User: The target is sporulation protein YqfC from a Thermoanaerobacterales bacterium.

Target sequence: MSDGIKKRISDALELPGDIVLNLPRVIVTGNISVFVENHKGIVEYDSDRIRINTAAGTVIVKGEGLLIKSLVADEVTIEGRLKLIEFEE

Starting minibinder sequence: STIFIDVSSEDELNAAIPRVIRREQGLDPESEEEHVINNLLSLRREIDENGNLVAILKFLTPDGEIETYIIRVVQ

Here is the predicted structure of the unmutated complex.
Amino acid sequence: MSDGIKKRISDALELPGDIVLNLPRVIVTGNISVFVENHKGIVEYDSDRIRINTAAGTVIVKGEGLLIKSLVADEVTIEGRLKLIEFEE
Amino acid sequence: STIFIDVSSEDELNAAIPRVIRREQGLDPESEEEHVINNLLSLRREIDENGNLVAILKFLTPDGEIETYIIRVVQ
Repeated sequence: MSDGIKKRISDALELPGDIVLNLPRVIVTGNISVFVENHKGIVEYDSDRIRINTAAGTVIVKGEGLLIKSLVADEVTIEGRLKLIEFEE
Repeated sequence: STIFIDVSSEDELNAAIPRVIRREQGLDPESEEEHVINNLLSLRREIDENGNLVAILKFLTPDGEIETYIIRVVQ
């Protein structure tokens, strides 16, 4: 029953910003844009591959003509022709 | 400190960004081998007060200070 780790933990009003808020959120729009929240920095930036550190490992965005549209402390937007998104580690 | 770089087009601005990043990593700007970007804090694209497209990059130096590059498209 305590394993019932409140599955409602995703209810933002009751959650104190715990592991759920620390995990990366990856939002893919079509095959042209990736938005990553809660990143811990960029570790590689090439036109065919961008690697992003997160608490859940490295997020790897692969494609063609990739560029970073914007990057701030915990958010990054990548644009280009997307082919693959994977987690590594 | 702040470093200003003027370029003549958005294409040149986009090409300059990876070169600045590689320079701040201490890497050979012509090498394409495994390059780790471990000190880039932010990258923003804006239109300045004169209508010029600019890119603003902030880096964390080994001394713990912030170094800013402003790459601006000028006519």

Advisor: Every structure and outcome here comes from a model's prediction, not from an experiment.

User: Categorise the binder mutation I37L: is it predicted to enhance affinity, reduce it or be neutral?

Advisor: Neutral, as predicted, so Ile37 stays. This loop residue rests against the target's Ile42 and Val43, and leucine does the same. The patch seems to accept either branched hydrocarbon.

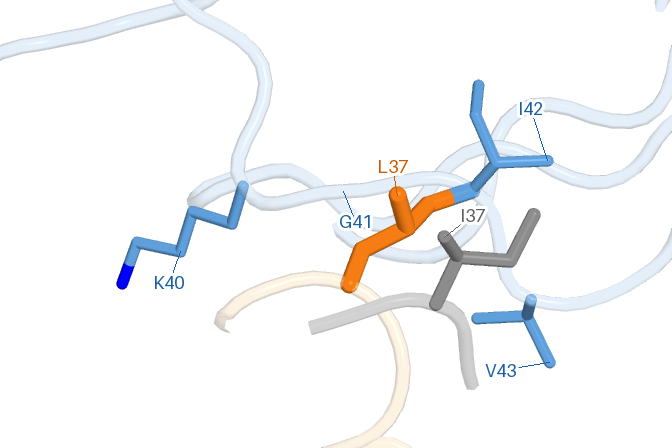
I37L near target Lys40, Gly41, Ile42 and Val43, with the old binder laid onto the new pose, the old side chain gray, the new one orange and target residues blue. These views use one predicted model apiece and draw its polar contacts as dashes; the description keeps to bonds found in a majority of the models.

User: Is the binder predicted to be worse after L41Y?

Advisor: No, it is predicted to bind about the same, and Leu41 is kept. In the binder's second strand, both leucine and tyrosine only graze the target's Leu71, Val72 and Ala73, so the ring probably has little to grip. Elsewhere, binder Pro18 comes to rest on target Tyr45, with no evident benefit.

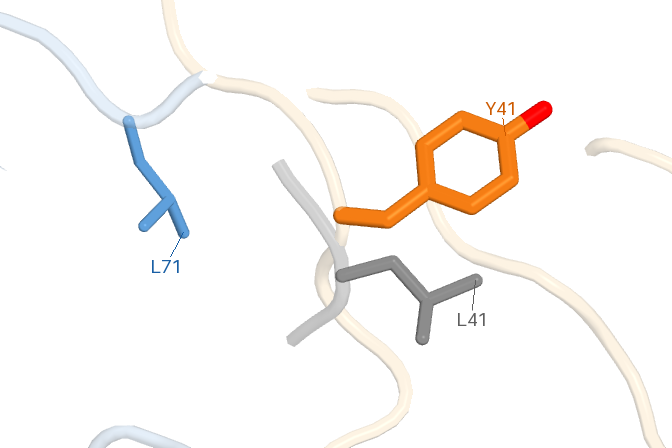
L41Y beside target Leu71.

User: Does predicted binding rise with P18K and S42E together?

Advisor: Yes, it rises, and both mutations enter the working design. Pro18, in the binder's first helix, has no lasting contact with the target, whereas Lys18 lies against target Tyr45. Lysine's long hydrocarbon stem suits an aromatic ring, and removing proline may steady the helix. In the second strand, Glu42 skims target Leu71 and Val72 just as serine does. The mutations arrive together, so neither can take the credit alone.

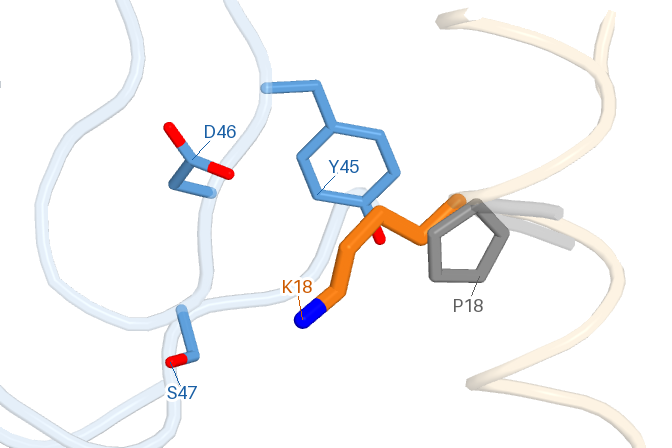
P18K with target Tyr45, Asp46 and Ser47.

User: How would you categorise the predicted effect of I17S?

Advisor: Affinity-reducing, so Ile17 stays. In the working design this helix residue only brushes target Tyr45, yet with serine the model cannot place the binder reliably. A small polar side chain may weaken the binder's own core, and with it the support for the helix.

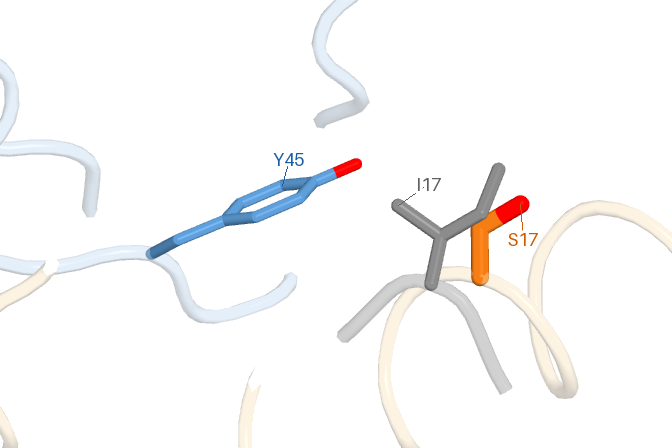
I17S beside target Tyr45.

User: Is R45K expected to bind worse than the working design?

Advisor: Yes, it is expected to bind far worse, and the mutation is dropped. The binder's Arg45, in the second strand, hydrogen-bonds to the backbone of target Ile68 and Lys69 and leans against Lys69. With lysine, no dependable binding arrangement emerges. The positive charge is preserved, so what probably matters is arginine's reach and its flat guanidinium group, which can donate hydrogen bonds in several directions.

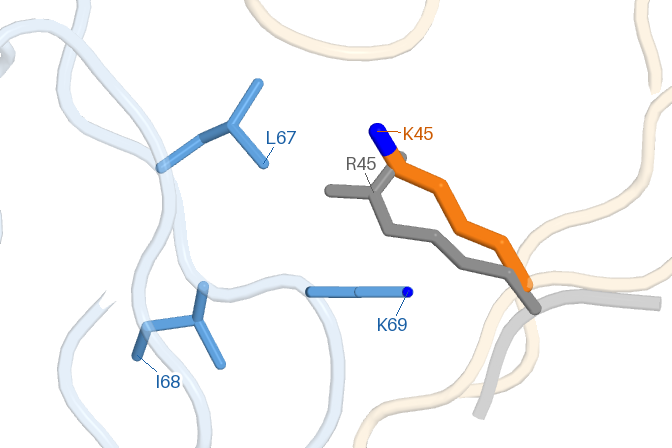
R45K with target Leu67, Ile68 and Lys69.

User: Determine whether predicted binding rises after Q25Y with L43W.

Advisor: No, it falls steeply, and neither is kept. In the working design, the binder's helix residue Gln25 hydrogen-bonds to the backbone of target Ile42. Binder Leu43 nestles against target Ile68 and pairs backbone to backbone with target Leu71. With both replaced, the binder's placement becomes uncertain. Tryptophan may crowd the strand pairing, but this round cannot separate its effect from the tyrosine's.

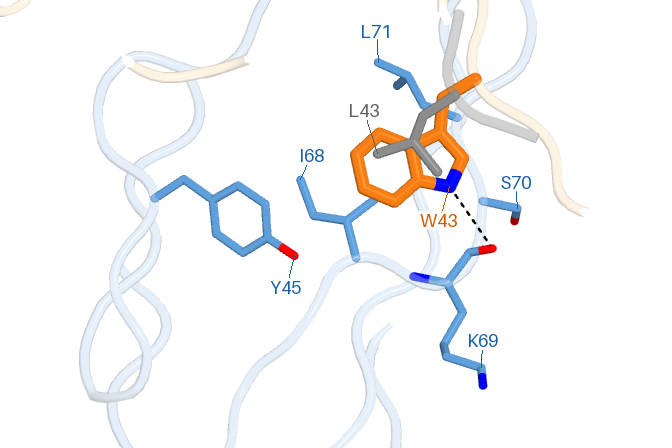
L43W with target Tyr45, Ile68, Lys69, Ser70 and Leu71.

User: Which category does the prediction give R22K?

Advisor: Affinity-neutral, and Arg22 remains. From the binder's helix, arginine forms a salt bridge with target Asp46, while lysine holds no persistent contact. Binder Arg44 meanwhile settles against target Val72. Either that compensates, or the salt bridge adds little, as is common for charge pairs exposed to water.

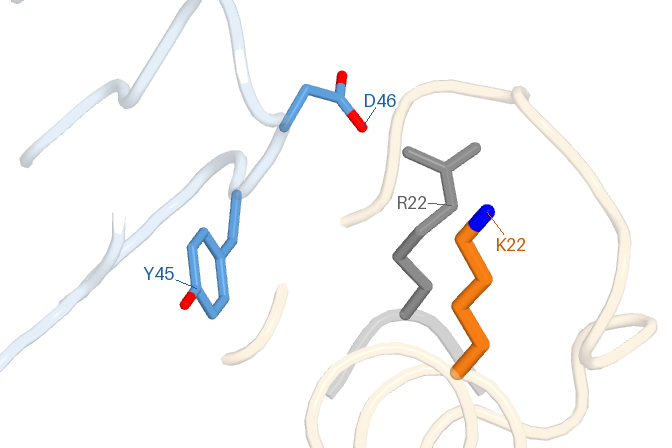
R22K with target Tyr45 and Asp46.

User: Do E42W and L43F together make a worse binder in the model?

Advisor: Yes, predicted binding is much worse, and both are discarded. Binder Glu42 only skims target Leu71 and Val72, but Leu43 supplies the contact with target Ile68 and the backbone pairing with Leu71. With two aromatics there, the model finds no convincing way to dock. A ring at 43 is again a suspect, though again it comes with another mutation.

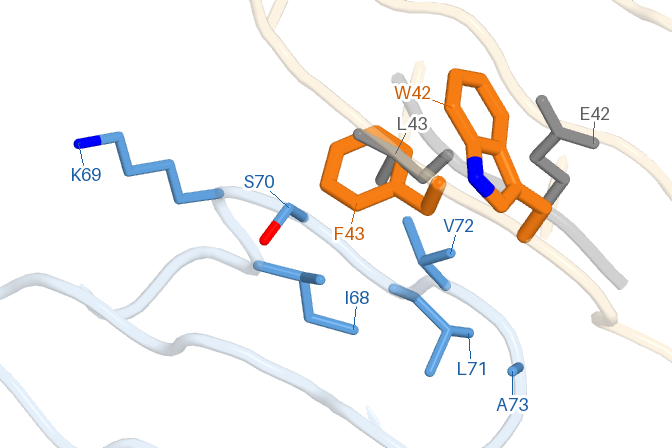
L43F and E42W with target Ile68, Lys69, Ser70, Leu71, Val72 and Ala73.

User: Does E42Q raise predicted binding?

Advisor: No, it stays flat, so Glu42 is retained. Glutamine keeps a faint touch on target Leu71 and loses the one on Val72. Since it resembles glutamate without the charge, a negative charge at this peripheral position appears unnecessary.

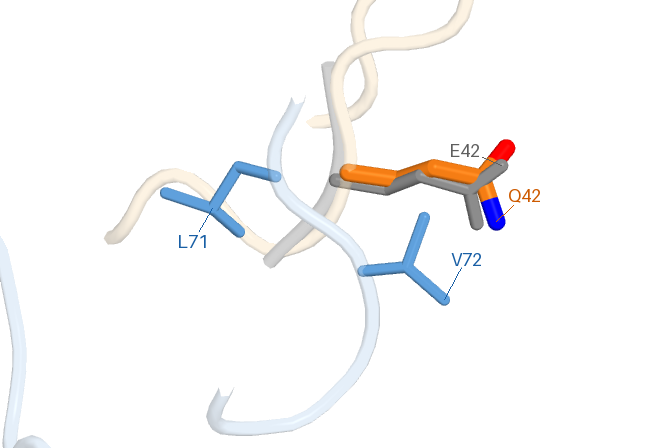
E42Q with target Leu71 and Val72.

User: Categorise N14M by its predicted effect.

Advisor: Strongly affinity-reducing in the prediction, so Asn14 stays. This helix residue makes only glancing contact with target Leu67, yet methionine leaves the binder without a trustworthy position on the target. The longer side chain might not fit, but the contacts do not explain so large a loss.

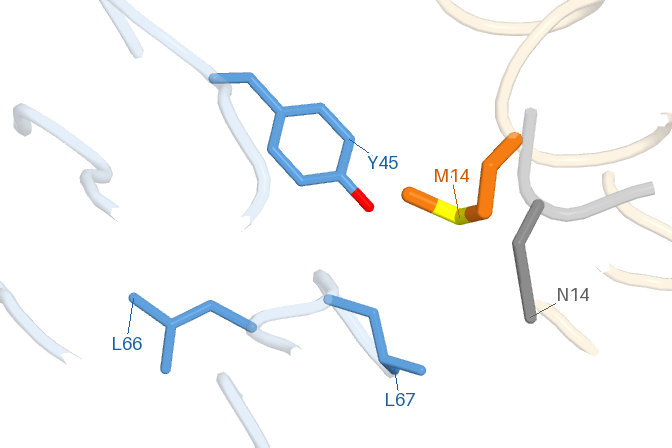
N14M with target Tyr45, Leu66 and Leu67.

User: Is the binder expected to be worse after L40G?

Advisor: Yes, it is expected to bind worse, and Leu40 is kept. This second-strand leucine sits against target Leu71, and glycine has no side chain to do so. Binder Leu41 takes up contact with Leu71, apparently without making up the difference. Glycine's flexibility may also loosen the strand.

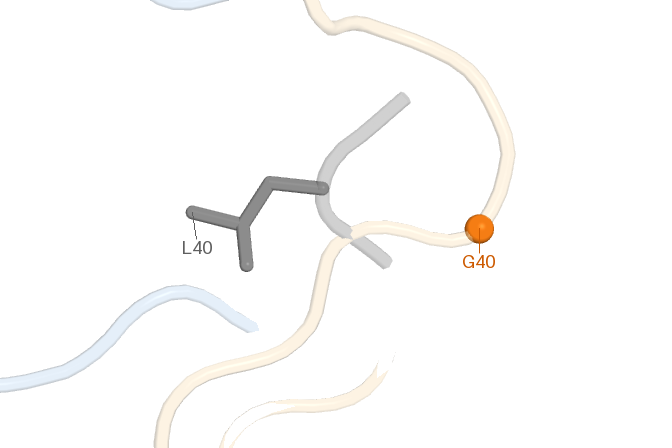
L40G, with the old binder laid onto the new pose and no target residue near enough to draw.

User: Determine whether modelled binding rises after K18E with R45Q.

Advisor: No, it falls sharply, and both are dropped. The binder loses Lys18, which lies on target Tyr45, and Arg45, which grips the backbone of target Ile68 and Lys69. No reliable complex is predicted. Glutamine is shorter than arginine, and the result agrees with R45K, but the charge reversal at 18 could contribute too.

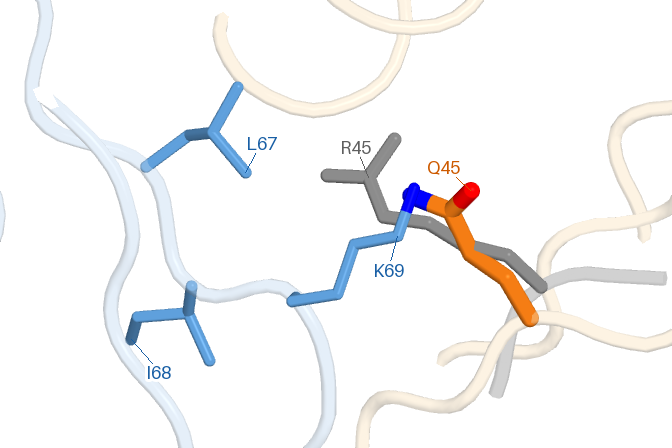
R45Q with target Leu67, Ile68 and Lys69.

User: Is L43I predicted to be enhancing, reducing or neutral?

Advisor: Affinity-neutral in the model, so Leu43 stays. Isoleucine preserves the contact with target Ile68 and the backbone pairing with Leu71, and also presses against Leu71. It matches leucine in volume and is comfortable in strands, which plausibly explains the tolerance.

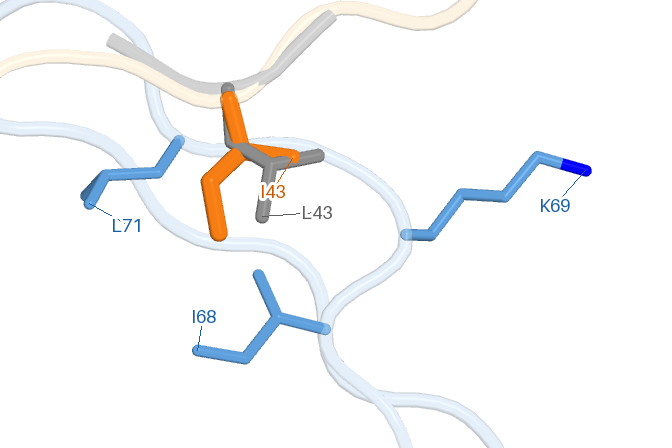
L43I with target Ile68, Lys69 and Leu71.

User: Is E34H predicted to bind worse than the working design?

Advisor: No, it is predicted to bind better, and His34 joins the working design. Neither glutamate nor histidine at this loop position stays in touch with the target. Elsewhere, binder Arg22 gains a hydrogen bond to the backbone of target Tyr45. The benefit looks indirect, perhaps through the loop's shape or the removal of a negative charge, but the contacts do not settle the cause.

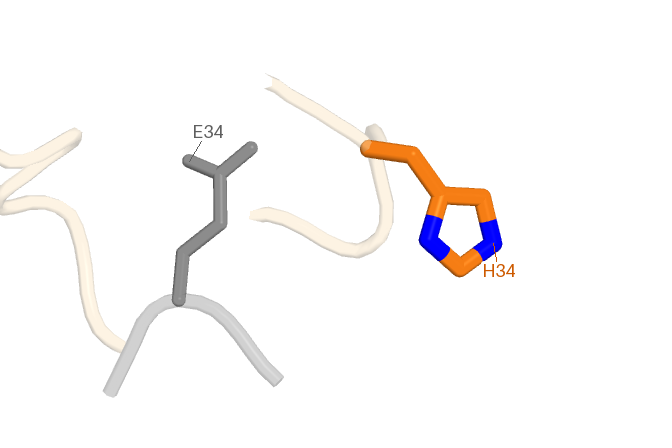
E34H, with the old binder laid onto the new pose and no target residue within drawing range.

User: Does predicted binding rise after L43M?

Advisor: No, it falls a long way, and Leu43 remains. Methionine still meets target Ile68 and pairs with Leu71, but the binder shifts. Its Arg22, Gln25 and Arg45 lose their hydrogen bonds to the backbone of target Tyr45, Ile42 and Lys69, respectively. New contacts, from binder Ile37 to target Ile42 and binder Arg45 to target Leu67, evidently do not compensate. Since isoleucine is tolerated, a compact, branched shape at 43 seems to set how the whole binder sits.

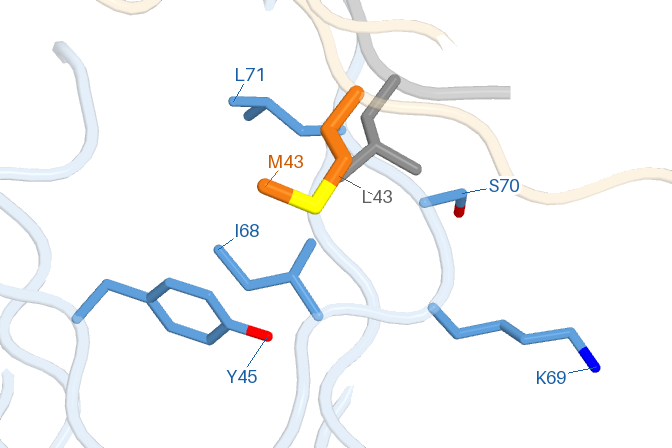
L43M with target Tyr45, Ile68, Lys69, Ser70 and Leu71.

User: Categorise the computed effect of I21V.

Advisor: Affinity-reducing, so Ile21 is retained. From the binder's helix, isoleucine reaches target Tyr45, while valine, a carbon shorter, falls out of contact. Binder Arg22 also loses its hydrogen bond to that tyrosine's backbone, suggesting that Ile21 helps hold its neighbour in place.

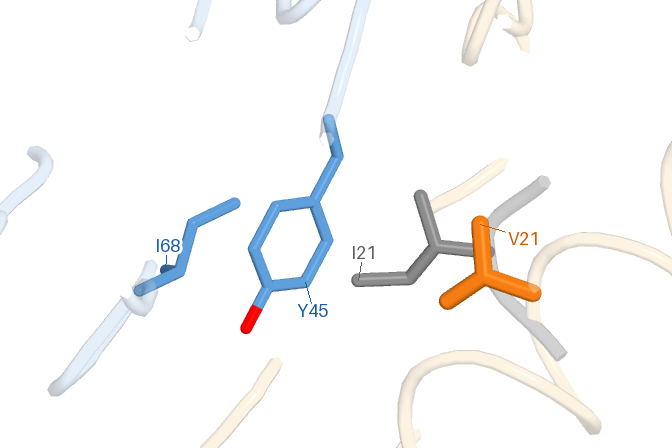
I21V with target Tyr45 and Ile68.

User: Does Q25I make the binder worse in the prediction?

Advisor: No, it is predicted to bind better, and Ile25 is carried forward. Glutamine's hydrogen bond to the backbone of target Ile42 gives way to a nonpolar contact with target Val43. Covering that valine probably gains more than a hydrogen bond that must compete with water.

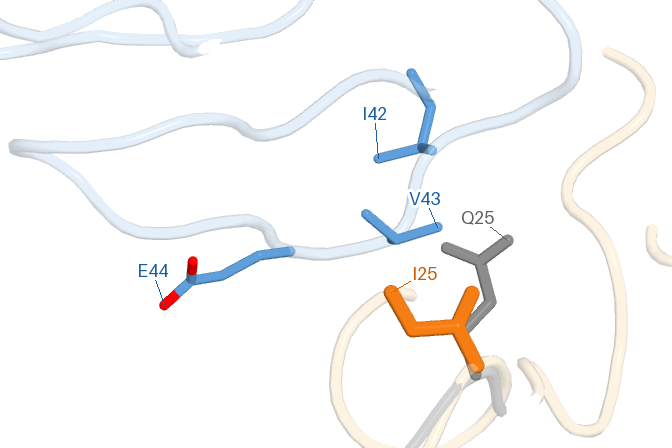
Q25I with target Ile42, Val43 and Glu44.

User: Determine whether predicted binding rises after F4Y.

Advisor: No, it stays flat, and Phe4 is kept. In the binder's first strand, neither ring engages the target, so the added hydroxyl has no evident partner there.

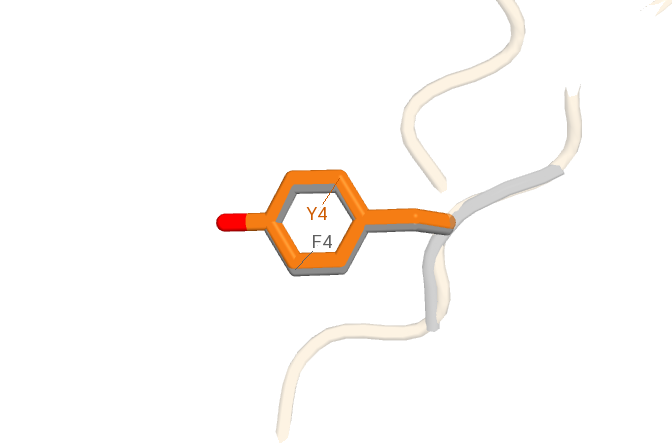
F4Y, with no target residue close enough to draw.

User: Which design is best overall?

Advisor: The one carrying P18K, Q25I, E34H and S42E. It is predicted to bind far better than the starting design, and the model is confident of its interface.

Final sequence: STIFIDVSSEDELNAAIKRVIRREIGLDPESEEHHVINNLLELRREIDENGNLVAILKFLTPDGEIETYIIRVVQ

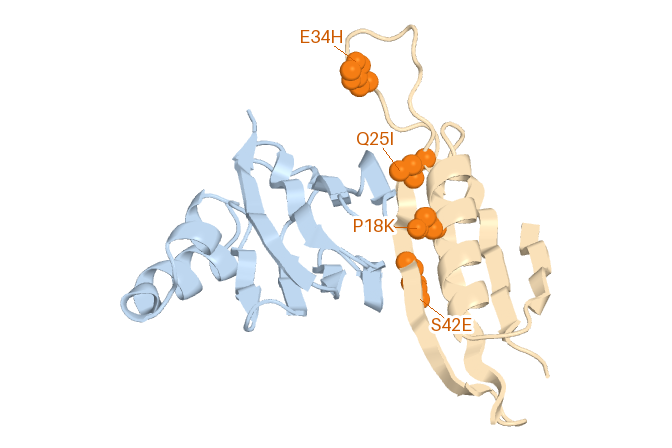
The whole final complex, with the target pale blue, the binder pale orange and the side chains that differ from the start as orange spheres.

User: What does this target want from a binder?

Advisor: The predictions favor a strand paired with the target's backbone at Leu71, alongside a helix covering target Val43 and Tyr45.

On the binder's strand, they favor leucine or isoleucine at 43, against target Ile68, and leucine at 40, against target Leu71. Position 45 calls for arginine to hydrogen-bond to the backbone of target Ile68 and Lys69, even though it lies near Lys69's like charge.

On the binder's helix, they favor isoleucine at 21 against target Tyr45 and at 25 against target Val43. Lys18 also lies on Tyr45, though its benefit is seen only together with Glu42. Arg22 reaches Tyr45's backbone and Asp46, but lysine does about as well when tried. Asn14 and Ile17 are worth keeping despite their light contacts, and His34 helps from outside the interface. Binder positions 4, 37, 41 and 42 tolerate the single mutations tried.

The predictions disfavor methionine at 14 or 43, lysine at 45, and smaller side chains at 17, 21 or 40. Aromatics at 43 and glutamine at 45 also look risky, though they appear only in paired mutations.